Minibinder edits against a Flavobacteriia GTP-binding protein

The target is a GTP-binding protein from Flavobacteriia.

Target sequence: MIAKKVLLVGNFGVGKTSLIRRFVLNEFSEDYISTIGVRVSTKIVELNSEKIKLLIWDVAGTKDDEKVPKAYFLGASAAMYVFDLSREETYLNIKSQINTVKELSGLEYITVVGNKKDLLTSTELEKINKIISIPIDLVTSAKDDENVEDAFIALAKQCLK

Starting binder: SRYRRPPAGGRLNAQDRELLRRWRRYFKDEIRRKKREGKPLTEDERELVDSILDIIEYYLAKQ

Predicted starting complex, target first:
């Protein structure tokens, strides 16, 4: 069984940790957070009769004005950029942020996830889709457990490309 | 079929290399500490740590 590093990136407070907890249903020690600035979770996903162990890197505890070192991106086979649908500041510069993730990781494609769908009406979501500078791959609600598994399955599919 | 993702672009600067060395030291020390305390890492925990160390060693060796 093959292990693949996948990365969750996004601004503080967008719900990355909640998405991971919904998907994984288990926790690893926060000692990694305090010492290396990252929480790593693991989950086995099965796609087309192939089992993949996802090593899910959540870069938690990074201060808002700190740059994420390139070392965090090394060896990533896929990445998910998470923003908060209810907070414009988390997607205002999203195209630039996605390009930075691509450059640091070397990935050609980043899965774009808008979280906290439960806070929006369908009309509000339509407005966001019109103004956002990149396509949204999935919208999720960690609170309501909507599309969370689908988002991580999309990430796992990227590992096989 | 599966294929290996290319390494992240560009060379690692000194700060990134030092960060990788700190992570390597941390995880290796954690394995030793847990053994000394009579609470070795579980099989799943060890597999996770070994996967992280494999990534670290790969990139340290490329420079």
């Amino acid at each position: 069984m093959i292990a693949k590093k996948v990365l969750l990136v996004g601004n503080f407070g967008v719900g990355k940790t909640s998405l991971i907890r919904r998907f994984v249903l288990n926790e690893f020690s926060e000692d990694y957070i305090s010492t290396i600035g990252v929480r790593v979770s693991t989950k086995i996903v099965e796609l087309n009769s192939e089992k993949i162990k996802l090593l899910i890197w959540d870069v938690a505890g990074t201060k808002d004005d700190e740059k994420v070192p390139k070392a965090y991106f090394l060896g990533a086979s896929a990445a998910m950029y998470v923003f908060d649908l209810s907070r414009e500041e988390t997607y205002l510069n999203i195209k630039s942020q996605i390009n930075t993730v691509k450059e640091l990781s070397g990935l050609e494609y980043i899965t774009v996830v808008g979280n906290k769908k439960d806070l929006l009406t369908s009309t509000e979501l339509e407005k966001i889709n019109k103004i956002i500078s990149i396509p949204i791959d999935l919208v999720t609600s960690a609170k309501d457990d909507e599309n969370v598994e689908d988002a991580f399955i999309a990430l796992a599919k990227q590992c096989l490309k | 079929s599966r294929y290996r993702r290319p390494p992240a672009g560009g060379r690692l600067n000194a700060q990134d290399r030092e960060l990788l060395r700190r992570w390597r030291r941390y995880f290796k020390d954690e394995i030793r500490r847990k053994k000394r305390e009579g609470k070795p890492l579980t099989e799943d925990e060890r597999e996770l740590v070994d996967s992280i160390l494999d990534i670290i060693e790969y990139y340290l060796a490329k420079q």

All structures and outcomes here are model predictions, untested by experiment.

1. L20D puts a carboxylate in the binder's helix 1, where leucine rests against target A71 and L74. The mutant scores far below the starting binder, which remains the working design. No reliable bound arrangement is predicted, probably because burying a charge against these nonpolar side chains is costly.

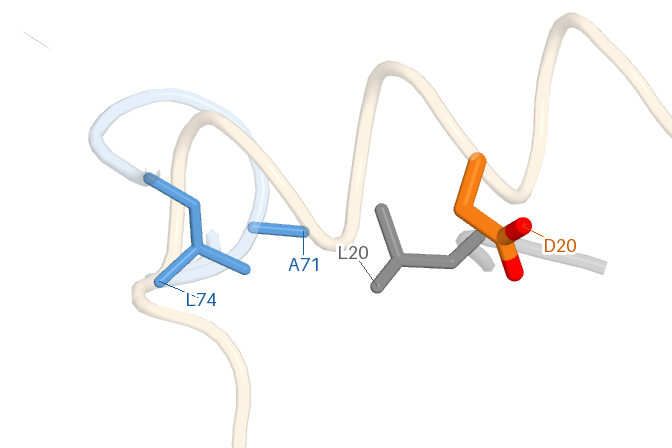
L20D laid onto the earlier design's pose beside target A71 and L74, with the old side chain gray, the new one orange and target residues blue. In every panel, a dashed line is a polar contact in that particular model; the text counts only contacts that most of the models share.

2. E30L replaces a helix 1 glutamate that lies close to another acid, target D31. This comes out ahead in the prediction and becomes the working design. The binder shifts on the target, and the leucine finds no steady partner, so the gain likely comes from relieving charge repulsion.

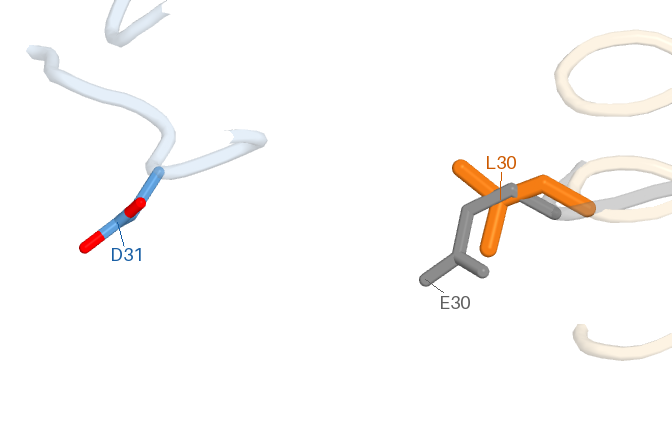
The binder's E30L edit near target D31.

3. L48E changes a helix 2 leucine that sits against target F28 and V40. The prediction puts it far behind the working design, and it is dropped. The binder cannot be placed with confidence, which suggests that this hydrophobic patch also resists a buried charge.

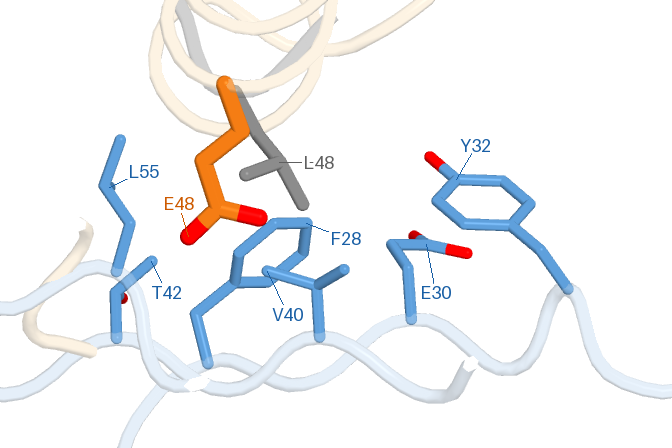
L48E laid onto the earlier design's pose, with target F28, Y32, V40, T42 and L55.

4. Q15E+E47H+S51H alters both helices. Binder Q15 has no steady contact, E47 forms a salt bridge with target K53, and S51 grazes target L55. The mutant scores far below the working design and is discarded. It has no dependable pose; losing the salt bridge may contribute, but this mutant cannot separate the edits.

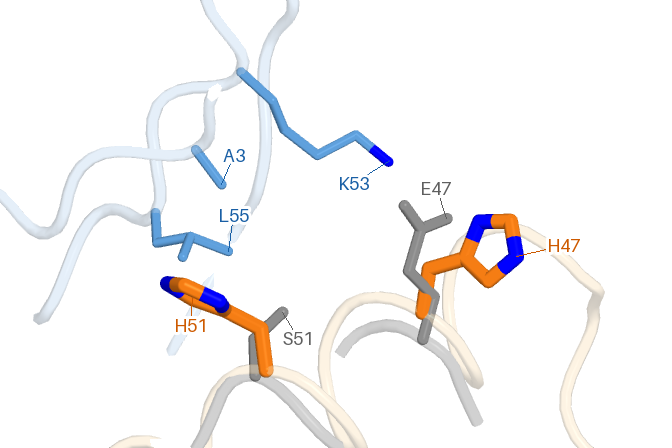
S51H and E47H with target A3, K53 and L55.

5. E47H alone replaces the helix 2 glutamate paired with target K53. It comes out behind, so the glutamate stays. Histidine only brushes the lysine, and binder D44 loses contact with target F28. A mostly neutral ring is probably a poor substitute for an acid beside this positive charge.

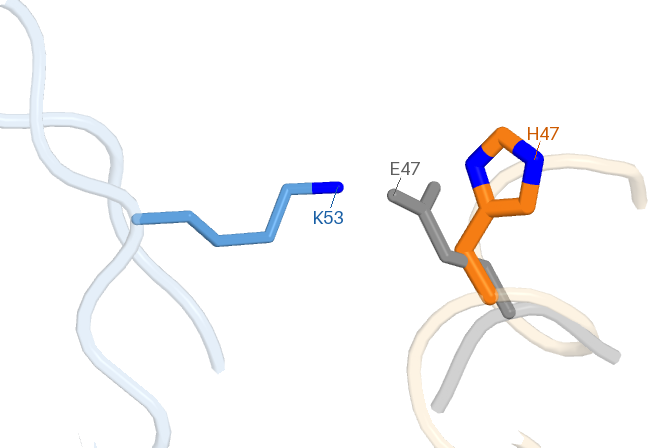
E47H beside target K53.

6. S51H+I52A+I56A edits helix 2, where S51 grazes target L55, I52 lies against target W57, and I56 has no steady contact. The mutant scores above the working design, and all three edits are carried forward. Binder H51 rests on target K5 and L55, while A52 still meets target W57. The pose shifts: binder R33 and K34 form salt bridges with target E30, and binder L12 reaches target K70, while binder I55 leaves target K5 and binder Y59 leaves target G75. The altered side-chain sizes may let the helices settle better, though no single edit can be credited.

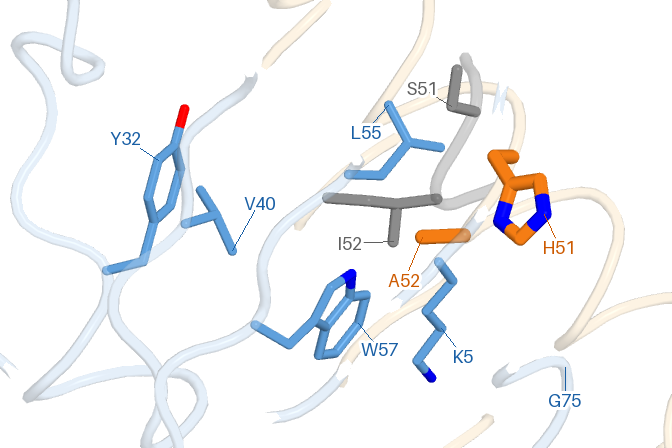
S51H and I52A with target K5, V40, L55 and W57.

7. D16S shortens a helix 1 aspartate that sits against target K70 and A71 and hydrogen-bonds to their backbone. It falls far behind in the prediction and is not kept. No convincing pose emerges, perhaps because a small neutral hydroxyl holds this stretch of backbone less well than a carboxylate.

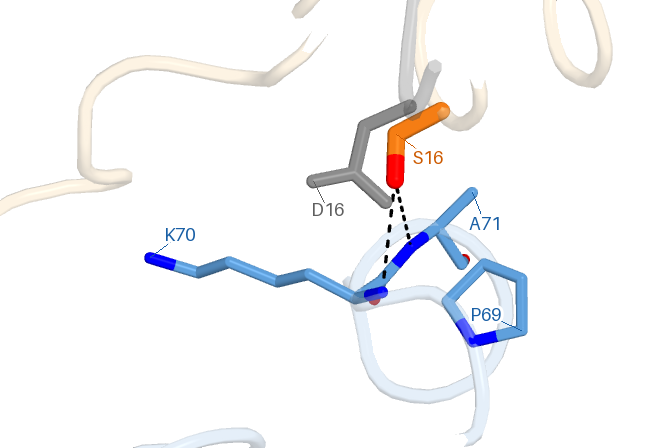
D16S with target P69, K70 and A71.

8. G10E adds a side chain to a binder loop glycine whose backbone hydrogen-bonds to target K70. The mutant comes out ahead and takes over as the working design. The glutamate only skims that lysine; elsewhere, binder Y26 gains a hydrogen bond to target T35 and binder L48 leaves target F28. Attraction to the lysine may help, but the contacts do not clearly explain the gain.

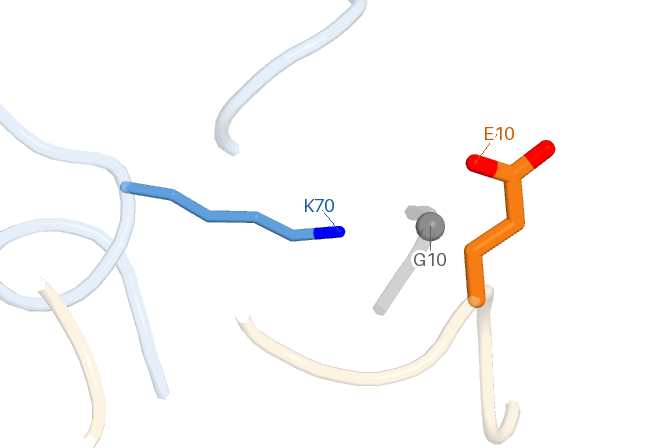
G10E beside target K70.

9. D16I+D44H+H51D changes three contacting residues. Binder D16 bonds to the backbone of target K70 and A71, D44 touches target T42 and pairs with target K53, and H51 rests on target K5 and L55. Scoring far below the working design, the mutant is dropped. It has no trustworthy pose. Isoleucine cannot make the aspartate's side-chain hydrogen bonds, a plausible cause, although the other edits may share the blame.

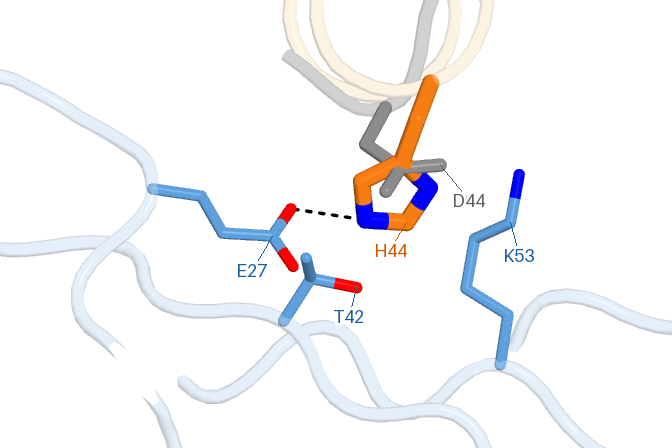
D44H with target E27, T42 and K53.

10. L12F+L20Y+R33K makes two leucines aromatic and exchanges one base for another. Binder L12 touches target K70 and L74, L20 touches target A71 and L74, and R33 forms a salt bridge with target E30. The combination lands far behind and is set aside. Its placement is uncertain; two bulky rings might crowd target L74, but neither is tested alone.

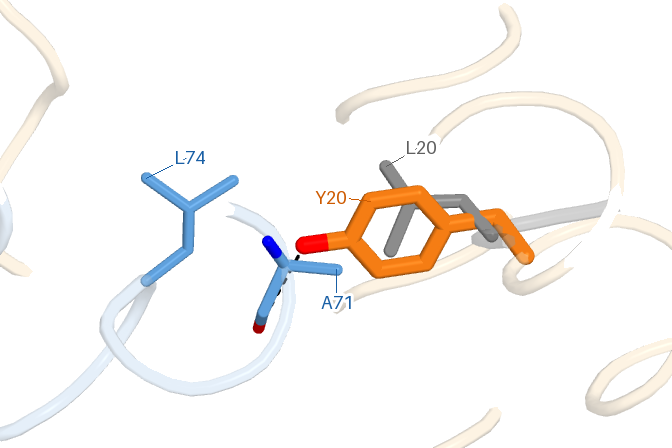
L20Y with target A71 and L74.

11. I55F enlarges a helix 2 isoleucine lying on target L74 and G75. It scores far below the working design, which keeps its isoleucine. The ring contacts only target G75, and hydrogen bonds from binder Y26 to target T35 and from binder E45 to target Y32 disappear. Phenylalanine probably fits this loop poorly enough to disturb other parts of the interface.

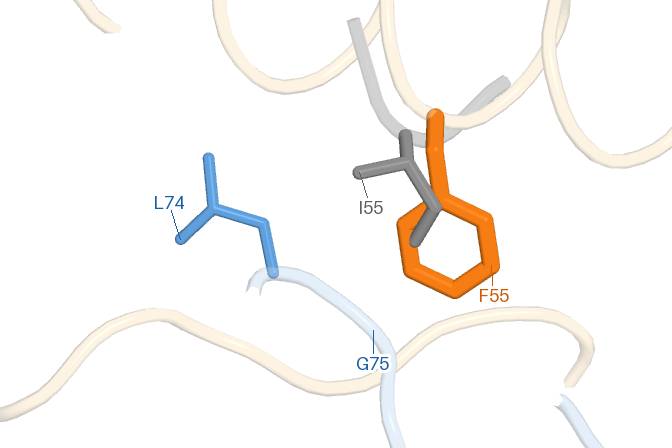
I55F with target L74 and G75.

12. Y3E+L12N+L19Q introduces three polar side chains. In the binder's loop, Y3 has no steady contact and L12 meets target K70 and L74; in helix 1, L19 covers target P69 and A71. The mutant comes out far behind and is discarded. No reliable complex is predicted, plausibly because the amides cannot replace the leucines' nonpolar packing.

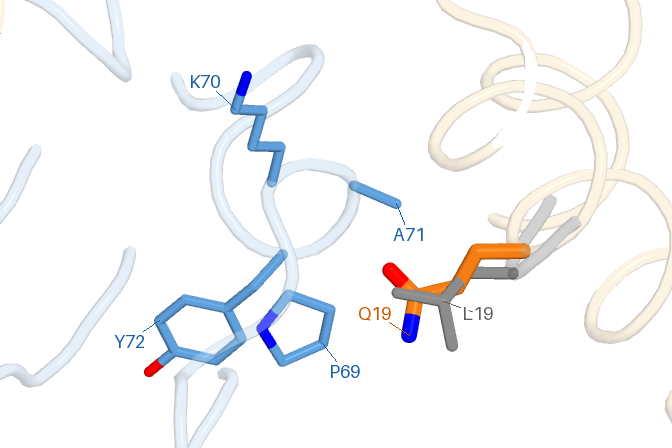
L19Q with target P69, K70, A71 and Y72.

13. E47H is now made in the current working design, where the glutamate both lies against target K53 and forms a salt bridge with it. The mutant scores below that design and is not kept. Histidine touches and hydrogen-bonds to the lysine, but binder Y26 loses its bond to target T35 and binder E45 leaves target Y32. As in mutant 5, the negative charge seems to matter.

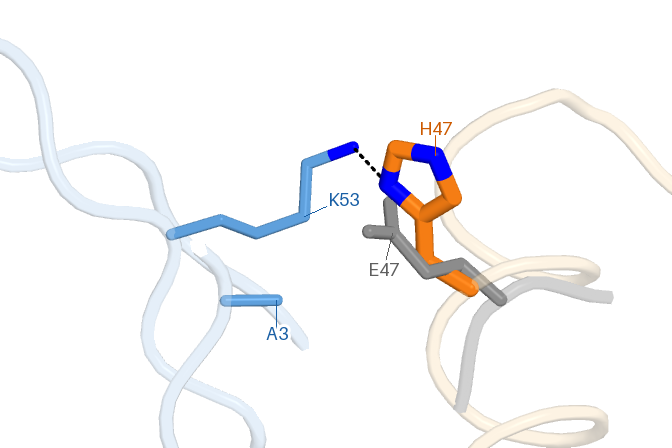
E47H with target A3 and K53.

14. Y3I+P6Y+L48M changes two binder loop residues without steady contacts, plus the leucine now seated on target V40, T42 and L55. It comes out behind, leaving the working design unchanged. Binder Y6 reaches target G75, and M48 lies on target F28, Y32 and V40, while hydrogen bonds to target T35 and Y32 are lost. The longer methionine may unsettle its neighbours, though the loop edits could also contribute.

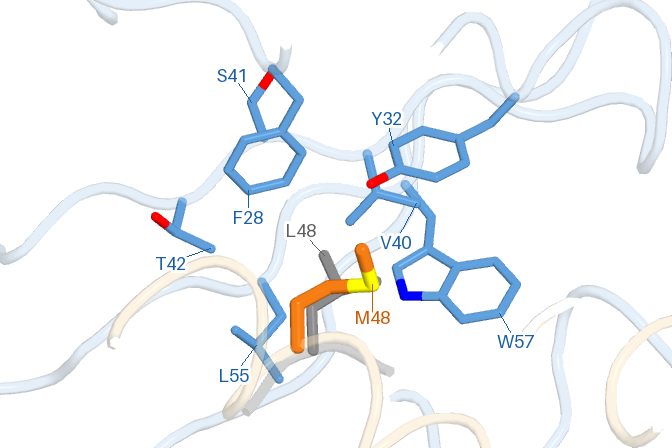
L48M with target F28, Y32, V40, T42 and L55.

15. Y3T+P6N+L20Y edits the same two loop positions and the leucine against target A71 and L74. The prediction places it far below the working design, and it is dropped. Binder N6 grazes target S105. Y20 keeps the leucine's partners and adds a hydrogen bond to the backbone of target A71, but binder L12 loses target K70 and L74. The tyrosine may displace L12, which would fit mutant 10, although neither mutant isolates it.

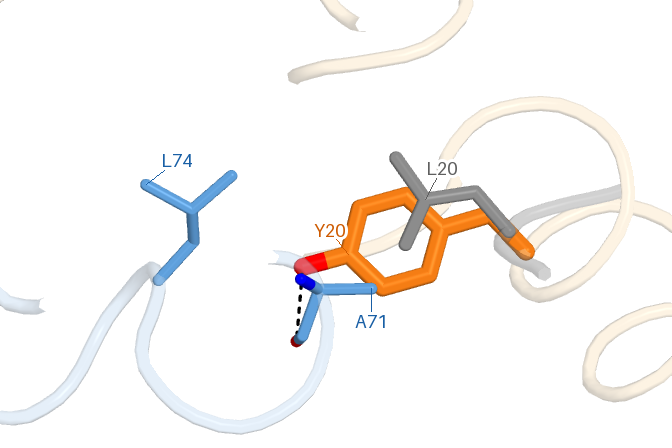
L20Y beside target A71 and L74.

16. R4W+D44Y+L48V spans the binder's loop and helix 2. R4 has no steady contact, D44 engages target T42 and K53, and L48 covers target V40, T42 and L55. This mutant finishes far behind and is not retained. Binder W4 meets target G75, but Y44 only skims the aspartate's partners, and V48 reaches just target V40. Binder Y26 also loses its hydrogen bonds to the target. The missing salt bridge and thinner packing probably outweigh the new loop contact.

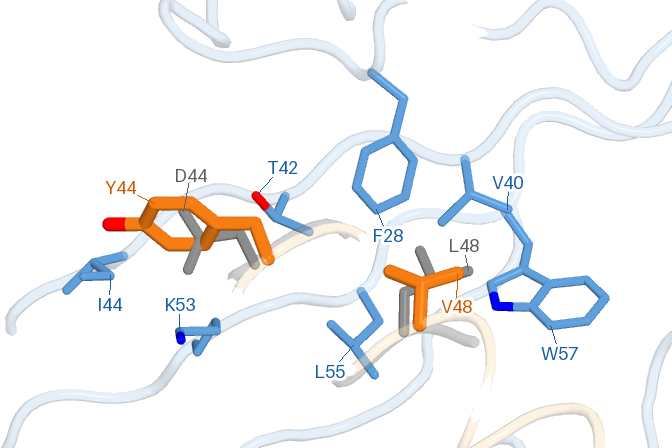
L48V and D44Y with target V40, T42, K53 and L55.

17. D16S is made with G10E in place, again replacing the aspartate bonded to the backbone of target K70 and A71. It scores far below the working design, so the aspartate stays. Serine keeps both backbone bonds here but packs only against target A71. Nearby helix 1 residues gain contacts, while binder Y26 loses its bonds to target E30 and T35. Together with mutant 7, this suggests that aspartate's charge or shape matters beyond hydrogen bonding alone.

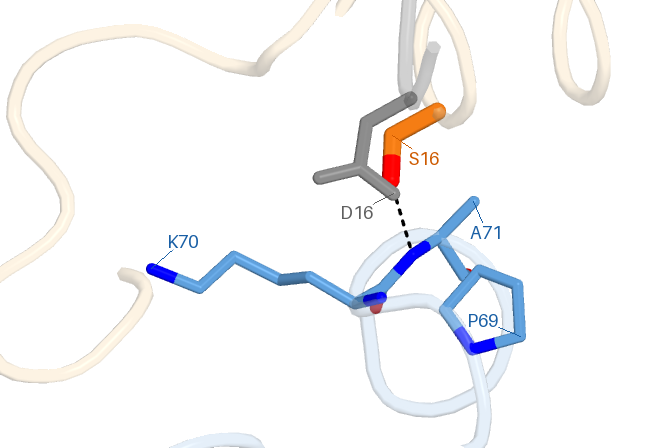
D16S beside target P69, K70 and A71.

The best design is mutant 8, carrying G10E+E30L+S51H+I52A+I56A. It scores far above the starting binder, and its interface is predicted with confidence.

Final binder: SRYRRPPAGERLNAQDRELLRRWRRYFKDLIRRKKREGKPLTEDERELVDHALDIAEYYLAKQ

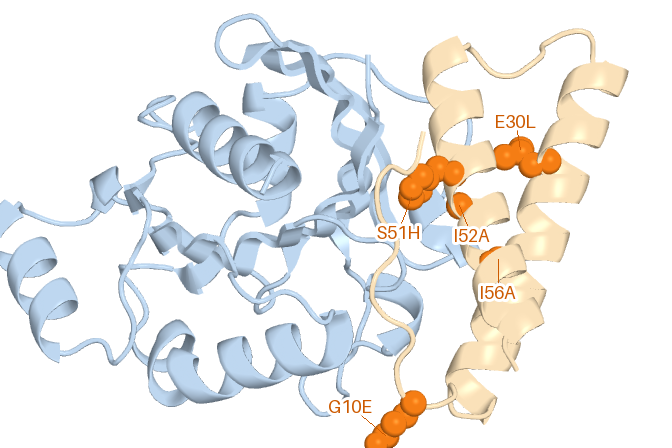
The whole final complex, with the target pale blue, the binder pale orange and side chains that differ from the start as orange spheres.

The predictions favor aspartate at binder position 16, against the backbone of target K70 and A71. They also favor aliphatic side chains at binder L12, L19, L20 and I55, which together cover target P69, K70, A71, L74 and G75, and leucine at binder position 48 on target V40, T42 and L55. Single edits support the choices at positions 16, 20, 48 and 55; the evidence for 12 and 19 comes from combinations. Binder W23, Y26 and F27 supply aromatic packing around target Y32, I36 and W57, but are never varied.

Around this core, the predictions favor complementary charge: glutamate at binder position 47 and probably aspartate at 44 facing target K53, glutamate at binder position 10 near target K70, and an uncharged residue at binder position 30 near target D31. Binder H51, A52 and A56 are favored as a set. The changes to avoid, by these predictions, are acids at binder positions 20 or 48, an aromatic ring at 55 and probably at 20, and the loss of the carboxylates at 16 and 47.